Q: What stands out on the surface of this target, the xylose isomerase-like TIM barrel domain-containing protein from Halieaceae?

A: A phenylalanine stands out: a greasy aromatic ring with several acidic residues in its neighbourhood. The binding effects described here, like the structures, are predicted from structural models; none has been measured.

Target sequence: MKVRIGVDMRLWGDSIGVGHLPQLEMLAFLGYEGVAVPLAGQGLSELKLLRVALTDLDLVPLATTIIPAEFNPIDASERVRKRAVDYLKQRVDEAVELGSEVLCGGLFQAQGQLSGVPPTDREWDWSRRCLREVGEHAAGYGVKLGLEFQSRFDAHLVNTAAEAARMCREIDLDNVGVLYNTFHAHLEEFNPARALPAAGERLLMVHLSESHRGELGRGQVQWHETFATLDFLDYYGWLVVQALGVAAPGDADSAHIWRERFDSREQLCADAIGLVQQTLRLQRE

Starting binder: MSEYEILYEKYRGKLKRIRKLRRSGELLVDPEENADEVAERFSDDEEEFEEFKKFFKKYLEEFKKF

Structure prediction before any mutation:
Amino acid sequence: MKVRIGVDMRLWGDSIGVGHLPQLEMLAFLGYEGVAVPLAGQGLSELKLLRVALTDLDLVPLATTIIPAEFNPIDASERVRKRAVDYLKQRVDEAVELGSEVLCGGLFQAQGQLSGVPPTDREWDWSRRCLREVGEHAAGYGVKLGLEFQSRFDAHLVNTAAEAARMCREIDLDNVGVLYNTFHAHLEEFNPARALPAAGERLLMVHLSESHRGELGRGQVQWHETFATLDFLDYYGWLVVQALGVAAPGDADSAHIWRERFDSREQLCADAIGLVQQTLRLQRE
Amino acid sequence: MSEYEILYEKYRGKLKRIRKLRRSGELLVDPEENADEVAERFSDDEEEFEEFKKFFKKYLEEFKKF
């Protein structure tokens, strides 16, 4: 397998900008090749400044987003669903300004909007249509969409790699693929050896997140099997370290982290890239 | 500008070279554990080595604040 190693800036919060230049420099120095930046309507001038800083540090920008409740692509109201299309197109435009060739996340529904009943065929069709419109817009700018299947506690429409791959096939665009997050897979999948191949040729990106969302290698995620399966698939793409701390003041507490499972953010990032690099060396031996 | 900021601008190129070698796997030692050795490797003379070594250790220490 041939991979680039990135880190998700949500470790420092939901509002990332040029004020995070010291953290970005640390990440570049540690050997990270890219950073995932959460997009939620930042000003375009702020994104331009951030892009310049990332270019100076040789860090490739990657973009993520979380859909809030008022823009739910599977809402019963057609008016809300049309607003969801516009919301996601705006996130694509922000990804372009940042210089990201991807926009990833639970793009199929608003996070945390759970009906209390099984997902319906209508909800599936509404999401598919929304993502086809967004995907066509993204394709015009060379942006790929990565659908992150999520645990049943965050979403009800798409919970597994197989379901994400099915959604991608039914959208039927070349620029729509699967984001495999090891935390969500840990909760929803039998094991990596079955889950990763189910994404098939649509596997676009992998996020590396521990079972407790903290320090990688000190939880329940099956790291060896995950990397062995990626190697078997000859995976070519990003491995993005993702960890979450206590929400910053003013940020949404969507992950409910009240107990940080790491000593410091610097230590976490240093240990995580070391673990990934060591694991990759062992796969080659 | 503070003394630290002046030195950062002076040594920006060395920091970029160190990052590049680390990213490629060609930096054979961990700078956090071997700052003196790395600083010596990237210095042209003893005066520059002593200045850069002091700066580089401070640079690495700043990361612990994040």

Q: How does the starting binder, a 66-residue minibinder, meet that site?

A: The ring is the target's F29. Binder residues I18, R19, R22, P31, F56, Y59, L60 and F63 all touch it in the model. Around it, binder Y8 and Y59 hydrogen-bond to target E25, R12 and K16 form salt bridges with target D56, and R23 reaches the backbone of target Y32 and D58. At the binder's end, F66 lies against target P22, Q23 and M26. This design is the first reference, and each step below is compared with the best design so far.

Q: Is the Y8H variant, changed early in the binder's first helix, worth synthesizing if my goal is tighter predicted binding?

A: Yes, it is predicted to bind better, and it becomes the reference. Y8 both hydrogen-bonds to target E25 and rests against it. H8 keeps the hydrogen bond but loses the packing. Histidine is smaller and still polar, so it can satisfy the acid, but these contacts alone don't explain a gain.

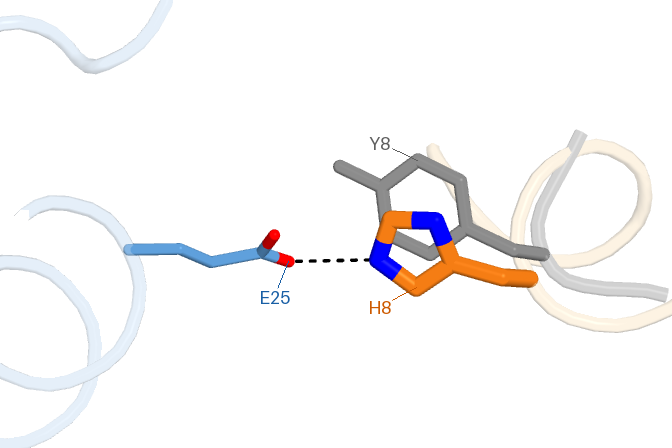
Y8H in close-up, with the old side chain in gray, the new one in orange and target residue E25 in blue. Here and below, any dashes link polar atoms that lie close in one sampled model; the discussion ignores those that don't recur across predictions.

Q: I wonder if you could help me understand the effect of R22F, further along the same helix, on how well the binder recognises the target.

A: Recognition is predicted to suffer badly, so the reference stays. R22's side chain hydrogen-bonds to the backbone of target F29 and lies against F29 and L30. The model gives no trustworthy placement for F22, so its new contacts can't be read. A likely reason is that phenylalanine, though it suits a greasy neighbour, cannot supply arginine's hydrogen bond.

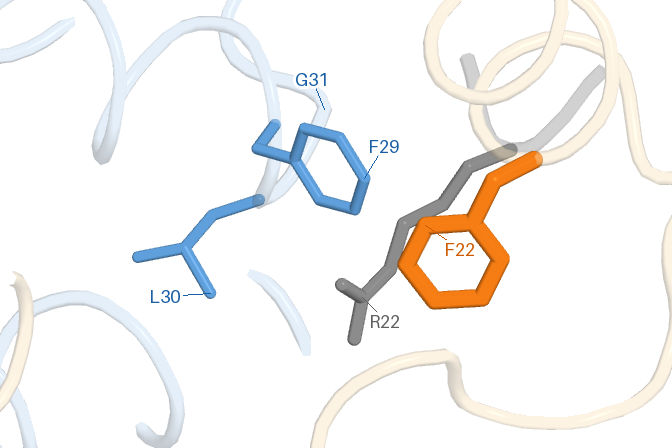
R22F in close-up, with target residues F29, L30 and G31.

Q: Estimate whether R23E, the next position along, improves, impairs, or maintains binding.

A: It likely impairs binding, by a large predicted margin, and the reference is unchanged. R23's side chain hydrogen-bonds to the backbone of target Y32 and D58 and sits against target E33. E23 has no reliable modelled position. The mutation swaps a positive charge for a negative one beside the acids E33 and D58, so repulsion probably contributes.

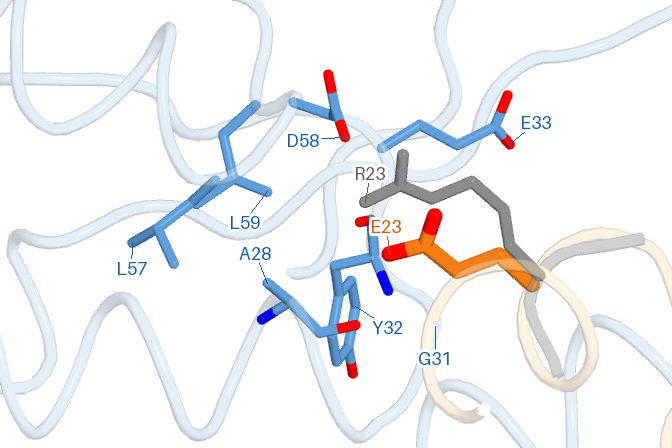
R23E in close-up, the variant laid onto the earlier design's pose, with target residues A28, G31, Y32, E33, L57, D58 and L59.

Q: Can you tell me whether F66L, at the binder's last residue, improves or worsens binding to the target?

A: The prediction is that it improves it, and L66 is carried forward. Both F66 and L66 make a backbone hydrogen bond to target W12, and both lie against P22, Q23 and M26. Leucine is smaller but still greasy, which evidently suffices here. With the same contacts on both sides, the model doesn't show where the gain comes from.

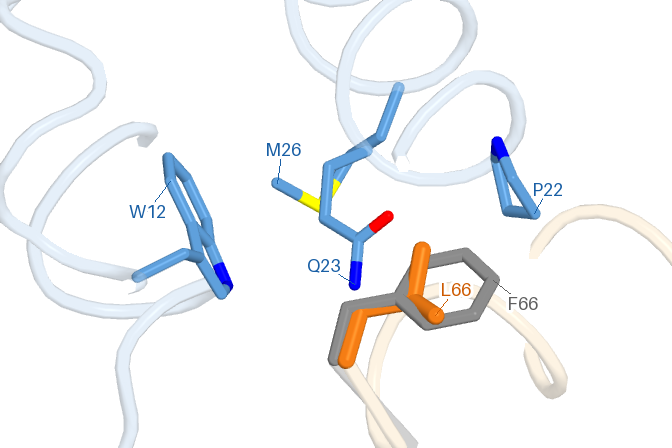
F66L in close-up, with target residues W12, P22, Q23 and M26.

Q: Tag the L66S variant, at that same end position, with one of: better, worse, tie.

A: Worse, and by a wide predicted margin; L66 stays in the reference. S66 keeps the backbone hydrogen bond to target W12, but every packing contact with P22, Q23 and M26 is gone. Serine is small and polar, so the loss of greasy surface is the probable reason.

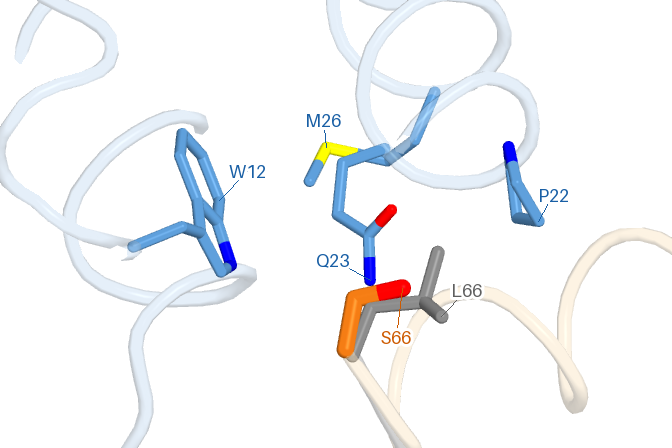
L66S in close-up, with target residues W12, P22, Q23 and M26.

Q: Is the R19M variant, in the middle of the first helix, worth synthesizing if I am after a stronger predicted affinity?

A: Likely yes: binding is predicted to improve, and M19 joins the reference. R19 lies against target A28 and F29 without a hydrogen bond or salt bridge to the target. M19 keeps both neighbours and adds E25. Elsewhere, K16 gains a salt bridge and a backbone-directed hydrogen bond to target D56, and R23 now touches G31. Methionine's greasy side chain probably suits A28 and F29 better than a charged one with no partner.

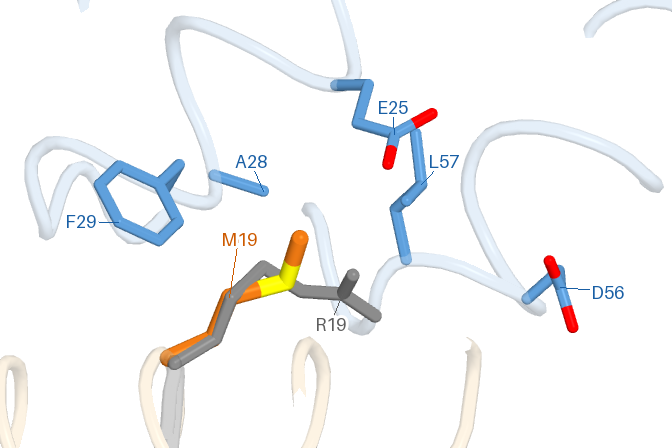
R19M in close-up, with target residues E25, A28, F29, D56 and L57.

Q: I wonder if you could help me understand the effect of V29L, in a binder loop, on how well the binder recognises the target.

A: Recognition is predicted to stay essentially the same, and the reference keeps V29. This is the binder's residue 29, not the target's phenylalanine. Neither V29 nor L29 holds a lasting contact with the target, so a small change in greasy bulk has little there to act on.

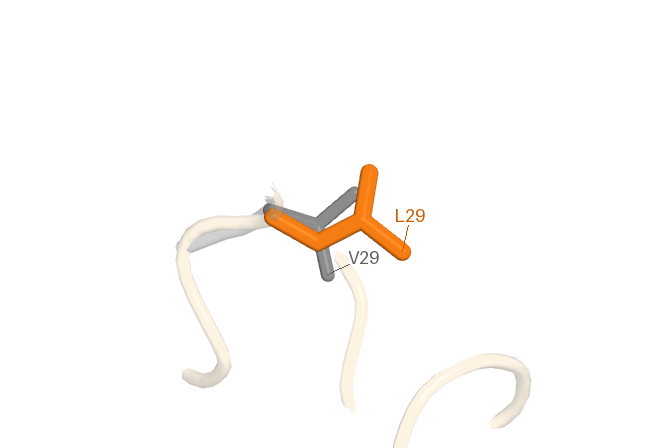
V29L in close-up, where no target residue is close enough to be drawn.

Q: Estimate whether Y59K, in the binder's third helix, improves, impairs, or maintains binding.

A: It likely impairs binding severely, so Y59 remains. Y59 hydrogen-bonds to target E25 and packs against both E25 and F29. K59 gains a salt bridge with E25 but loses F29. Nearby, M19 lets go of E25 while F63 picks it up. The new charge pairing apparently doesn't repay the loss of an aromatic ring beside F29.

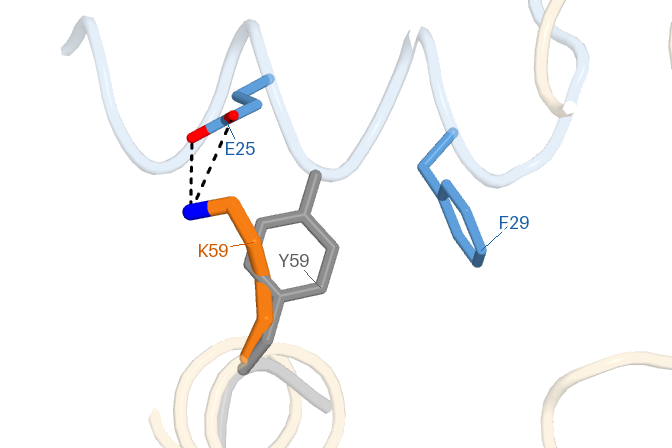
Y59K in close-up, with target residues E25 and F29.

Q: Can you tell me whether L15R, on the first helix, improves or worsens binding to the target?

A: It is predicted to worsen it, and the reference keeps L15. L15 only grazes target E25, whereas R15 forms a salt bridge with it, and F63 also comes to rest on E25. On paper those are gains, so the contacts don't explain the result. They do show that an added salt bridge is no guarantee of better predicted binding.

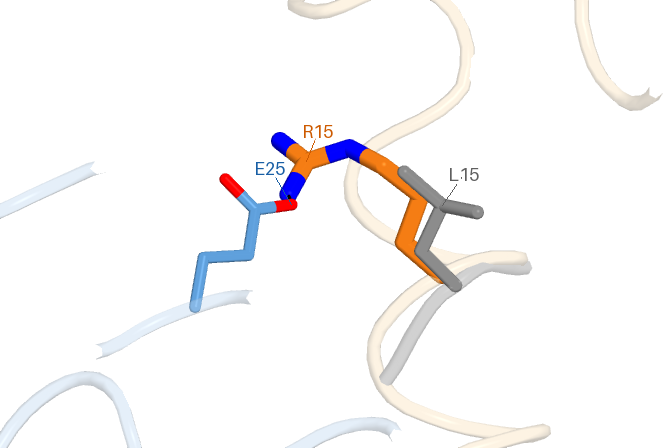
L15R in close-up, with target residue E25.

Q: Tag the variant carrying H8R and I18L together, both on the first helix, with one of: better, worse, tie.

A: Worse, according to the prediction, and neither mutation is kept. R8 replaces H8's hydrogen bond to target E25 with a salt bridge, while L18 packs on F29 just as I18 does. Nothing in these contacts accounts for the drop, and because the two mutations come together, neither can be singled out.

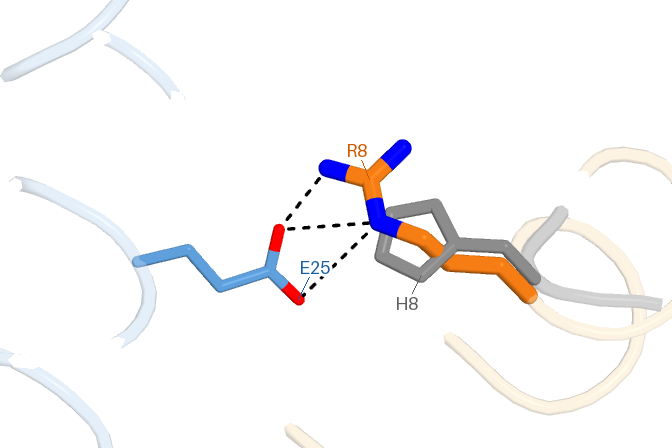
H8R in close-up, with target residue E25.

Q: Is the Y59R variant, back on the third helix, worth synthesizing if my goal is better predicted binding?

A: No, it probably binds far worse, and Y59 stays. R59 loses the hydrogen bond and packing at target E25 and has only a glancing contact with F29. The disturbance spreads: H8 loses its hydrogen bond to E25, R12 its salt bridge with D56, and K16 its hydrogen bond to D56's backbone. New contacts appear from L15 to F29, from R22's backbone to Q277, and from binder V29 to A270. Arginine brings charge but no aromatic ring, and that probably matters beside F29.

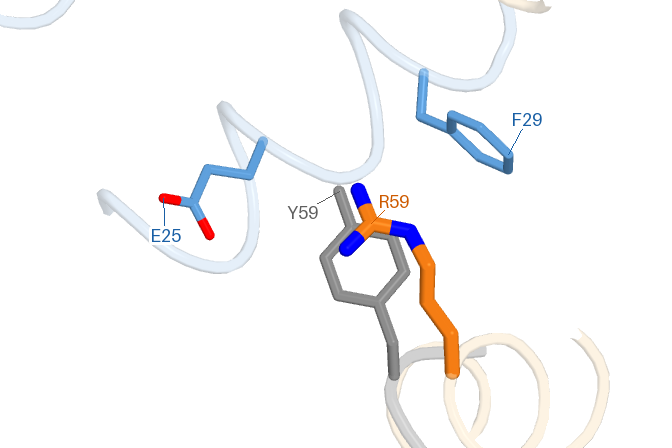
Y59R in close-up, with target residues E25 and F29.

Q: I wonder if you could help me understand the effect of F63M and L66T, made together near the binder's end, on how well the binder recognises the target.

A: Recognition is predicted to suffer, so both mutations are dropped. M63 keeps F63's packing on target M26 and F29. T66 still touches P22, Q23 and M26 but no longer makes the backbone hydrogen bond to W12. That lost bond is the visible difference and may matter, though this step cannot separate the two mutations.

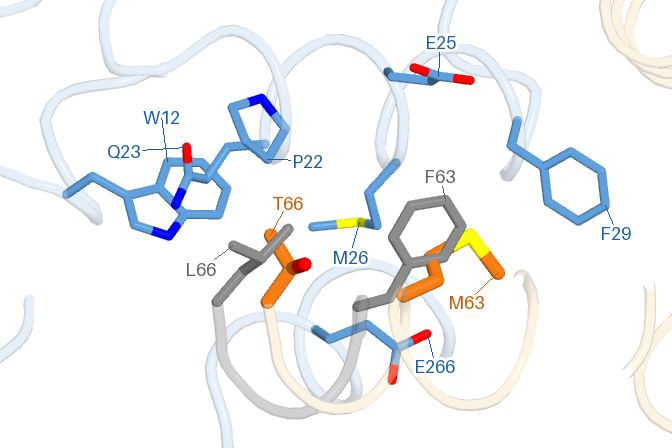
L66T and F63M in close-up, with target residues W12, P22, Q23, E25, M26, F29 and E266.

Q: Estimate whether Y59F, which removes only the tyrosine's hydroxyl, improves, impairs, or maintains binding.

A: It likely impairs binding, and the reference holds on to Y59. F59 still packs on target E25 and F29, but the hydrogen bond to E25 is gone. M19 also loses E25, while R23 gains A28, F63 gains E266, and binder E32 is no longer close to the like-charged E266. The missing hydroxyl is the probable cause: an aromatic ring alone isn't enough here.

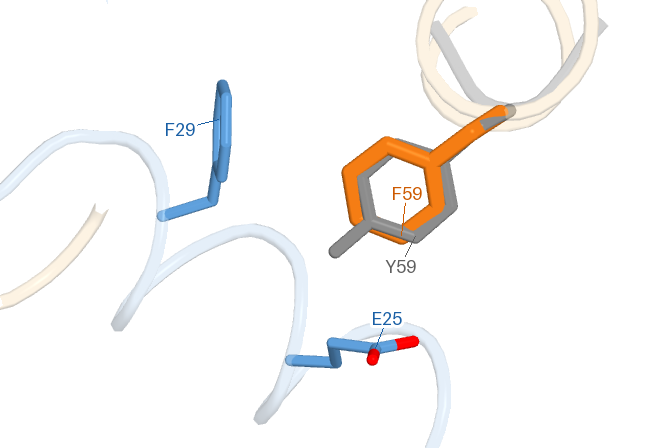
Y59F in close-up, with target residues E25 and F29.

Q: Can you tell me whether F63L, one turn further along that helix, improves or worsens binding to the target?

A: Neither; it is predicted to be neutral, and the reference keeps F63. F63 and L63 both pack on target M26 and F29. Either greasy side chain seems able to cover this patch, so an aromatic ring doesn't appear essential at this position.

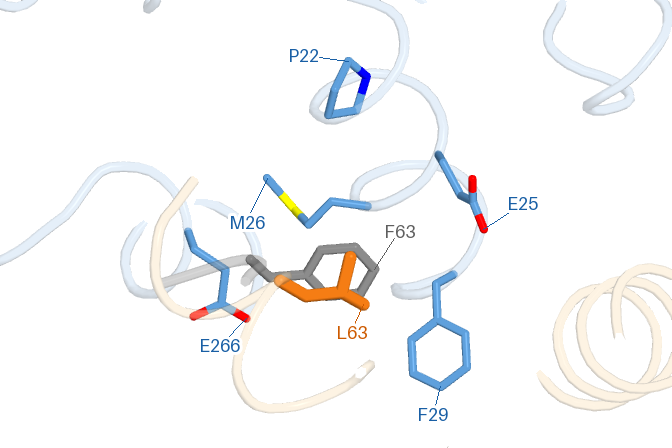
F63L in close-up, with target residues P22, E25, M26, F29 and E266.

Q: Tag the K64M variant, beside that position, with one of: better, worse, tie.

A: Worse, by prediction, and K64 stays. K64 comes only marginally near target E266, while M64 packs on M26. The added greasy contact doesn't bring a gain. Losing a positive charge near an acid is a possible reason, though K64's contact is too slight to make that firm.

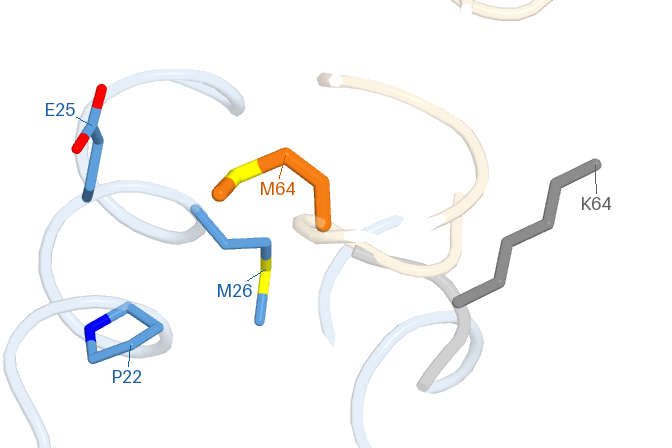
K64M in close-up, the old binder laid onto the new pose, with target residues P22, E25 and M26.

Q: Is the variant carrying R12Y on the first helix and E40K on the second worth synthesizing if I want binding that is predicted to be stronger?

A: Yes, likely: predicted binding improves, and both mutations enter the reference. R12 holds target D56 by a salt bridge, whereas Y12 hydrogen-bonds to D56 and packs against it. H8 also regains packing on E25, and M19 reaches L57. Neither E40 nor K40 has a lasting target contact. Tyrosine's mix of polar group and ring may suit D56, but the step doesn't isolate it from E40K.

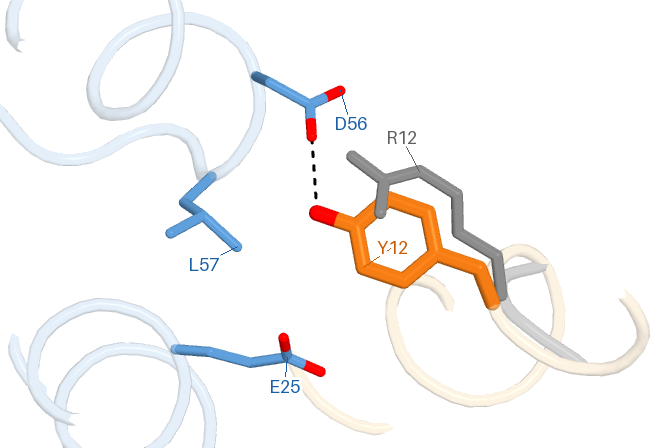
R12Y in close-up, with target residues E25, D56 and L57.

Q: Which design is the best overall?

A: The reference after R12Y and E40K is. It carries Y8H, R12Y, R19M, E40K and F66L, and is predicted to bind far better than the starting binder.

Final binder: MSEYEILHEKYYGKLKRIMKLRRSGELLVDPEENADEVAKRFSDDEEEFEEFKKFFKKYLEEFKKL

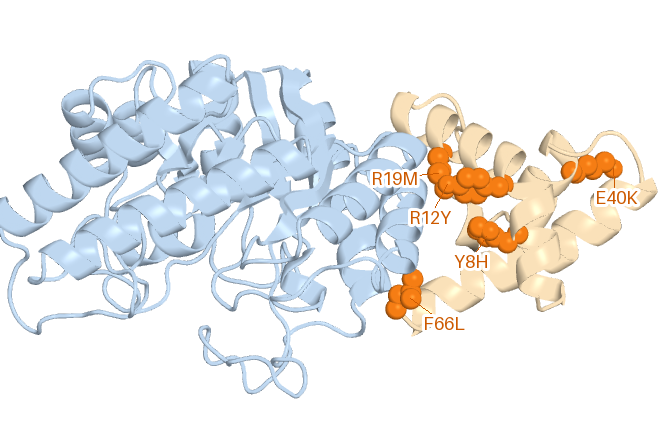
The whole final complex, with the target in pale blue, the binder in pale orange and the side chains that differ from the start as orange spheres.

Q: What, then, does this target want from a binder?

A: The predictions favor a greasy surface over target F29, edged with well-placed polar groups. Position 59 is the clearest case: tyrosine supplies both a ring for F29 and a hydrogen bond to E25, and phenylalanine, lysine and arginine are all predicted to fare worse. Position 19 favors methionine over arginine. Position 63 accepts phenylalanine or leucine equally; methionine there was seen only alongside L66T, so it stays unsettled.

Along the rim, arginine is favored at 22 and 23, where it reaches target backbone; phenylalanine at 22 and glutamate at 23 are both strongly disfavored. Histidine is predicted to do better than tyrosine at 8, while arginine there is clouded by I18L. Tyrosine at 12 looks promising for D56, with the doubt that E40K came with it. At the binder's end, 66 wants a greasy residue, leucine ahead of phenylalanine; serine is a poor choice, and threonine was tested only with F63M.

What to avoid, by these predictions, is trading greasy or aromatic contact for charge merely because an acid is near: L15R, Y59K and Y59R all fare worse. Extra grease isn't automatically good either, as K64M shows.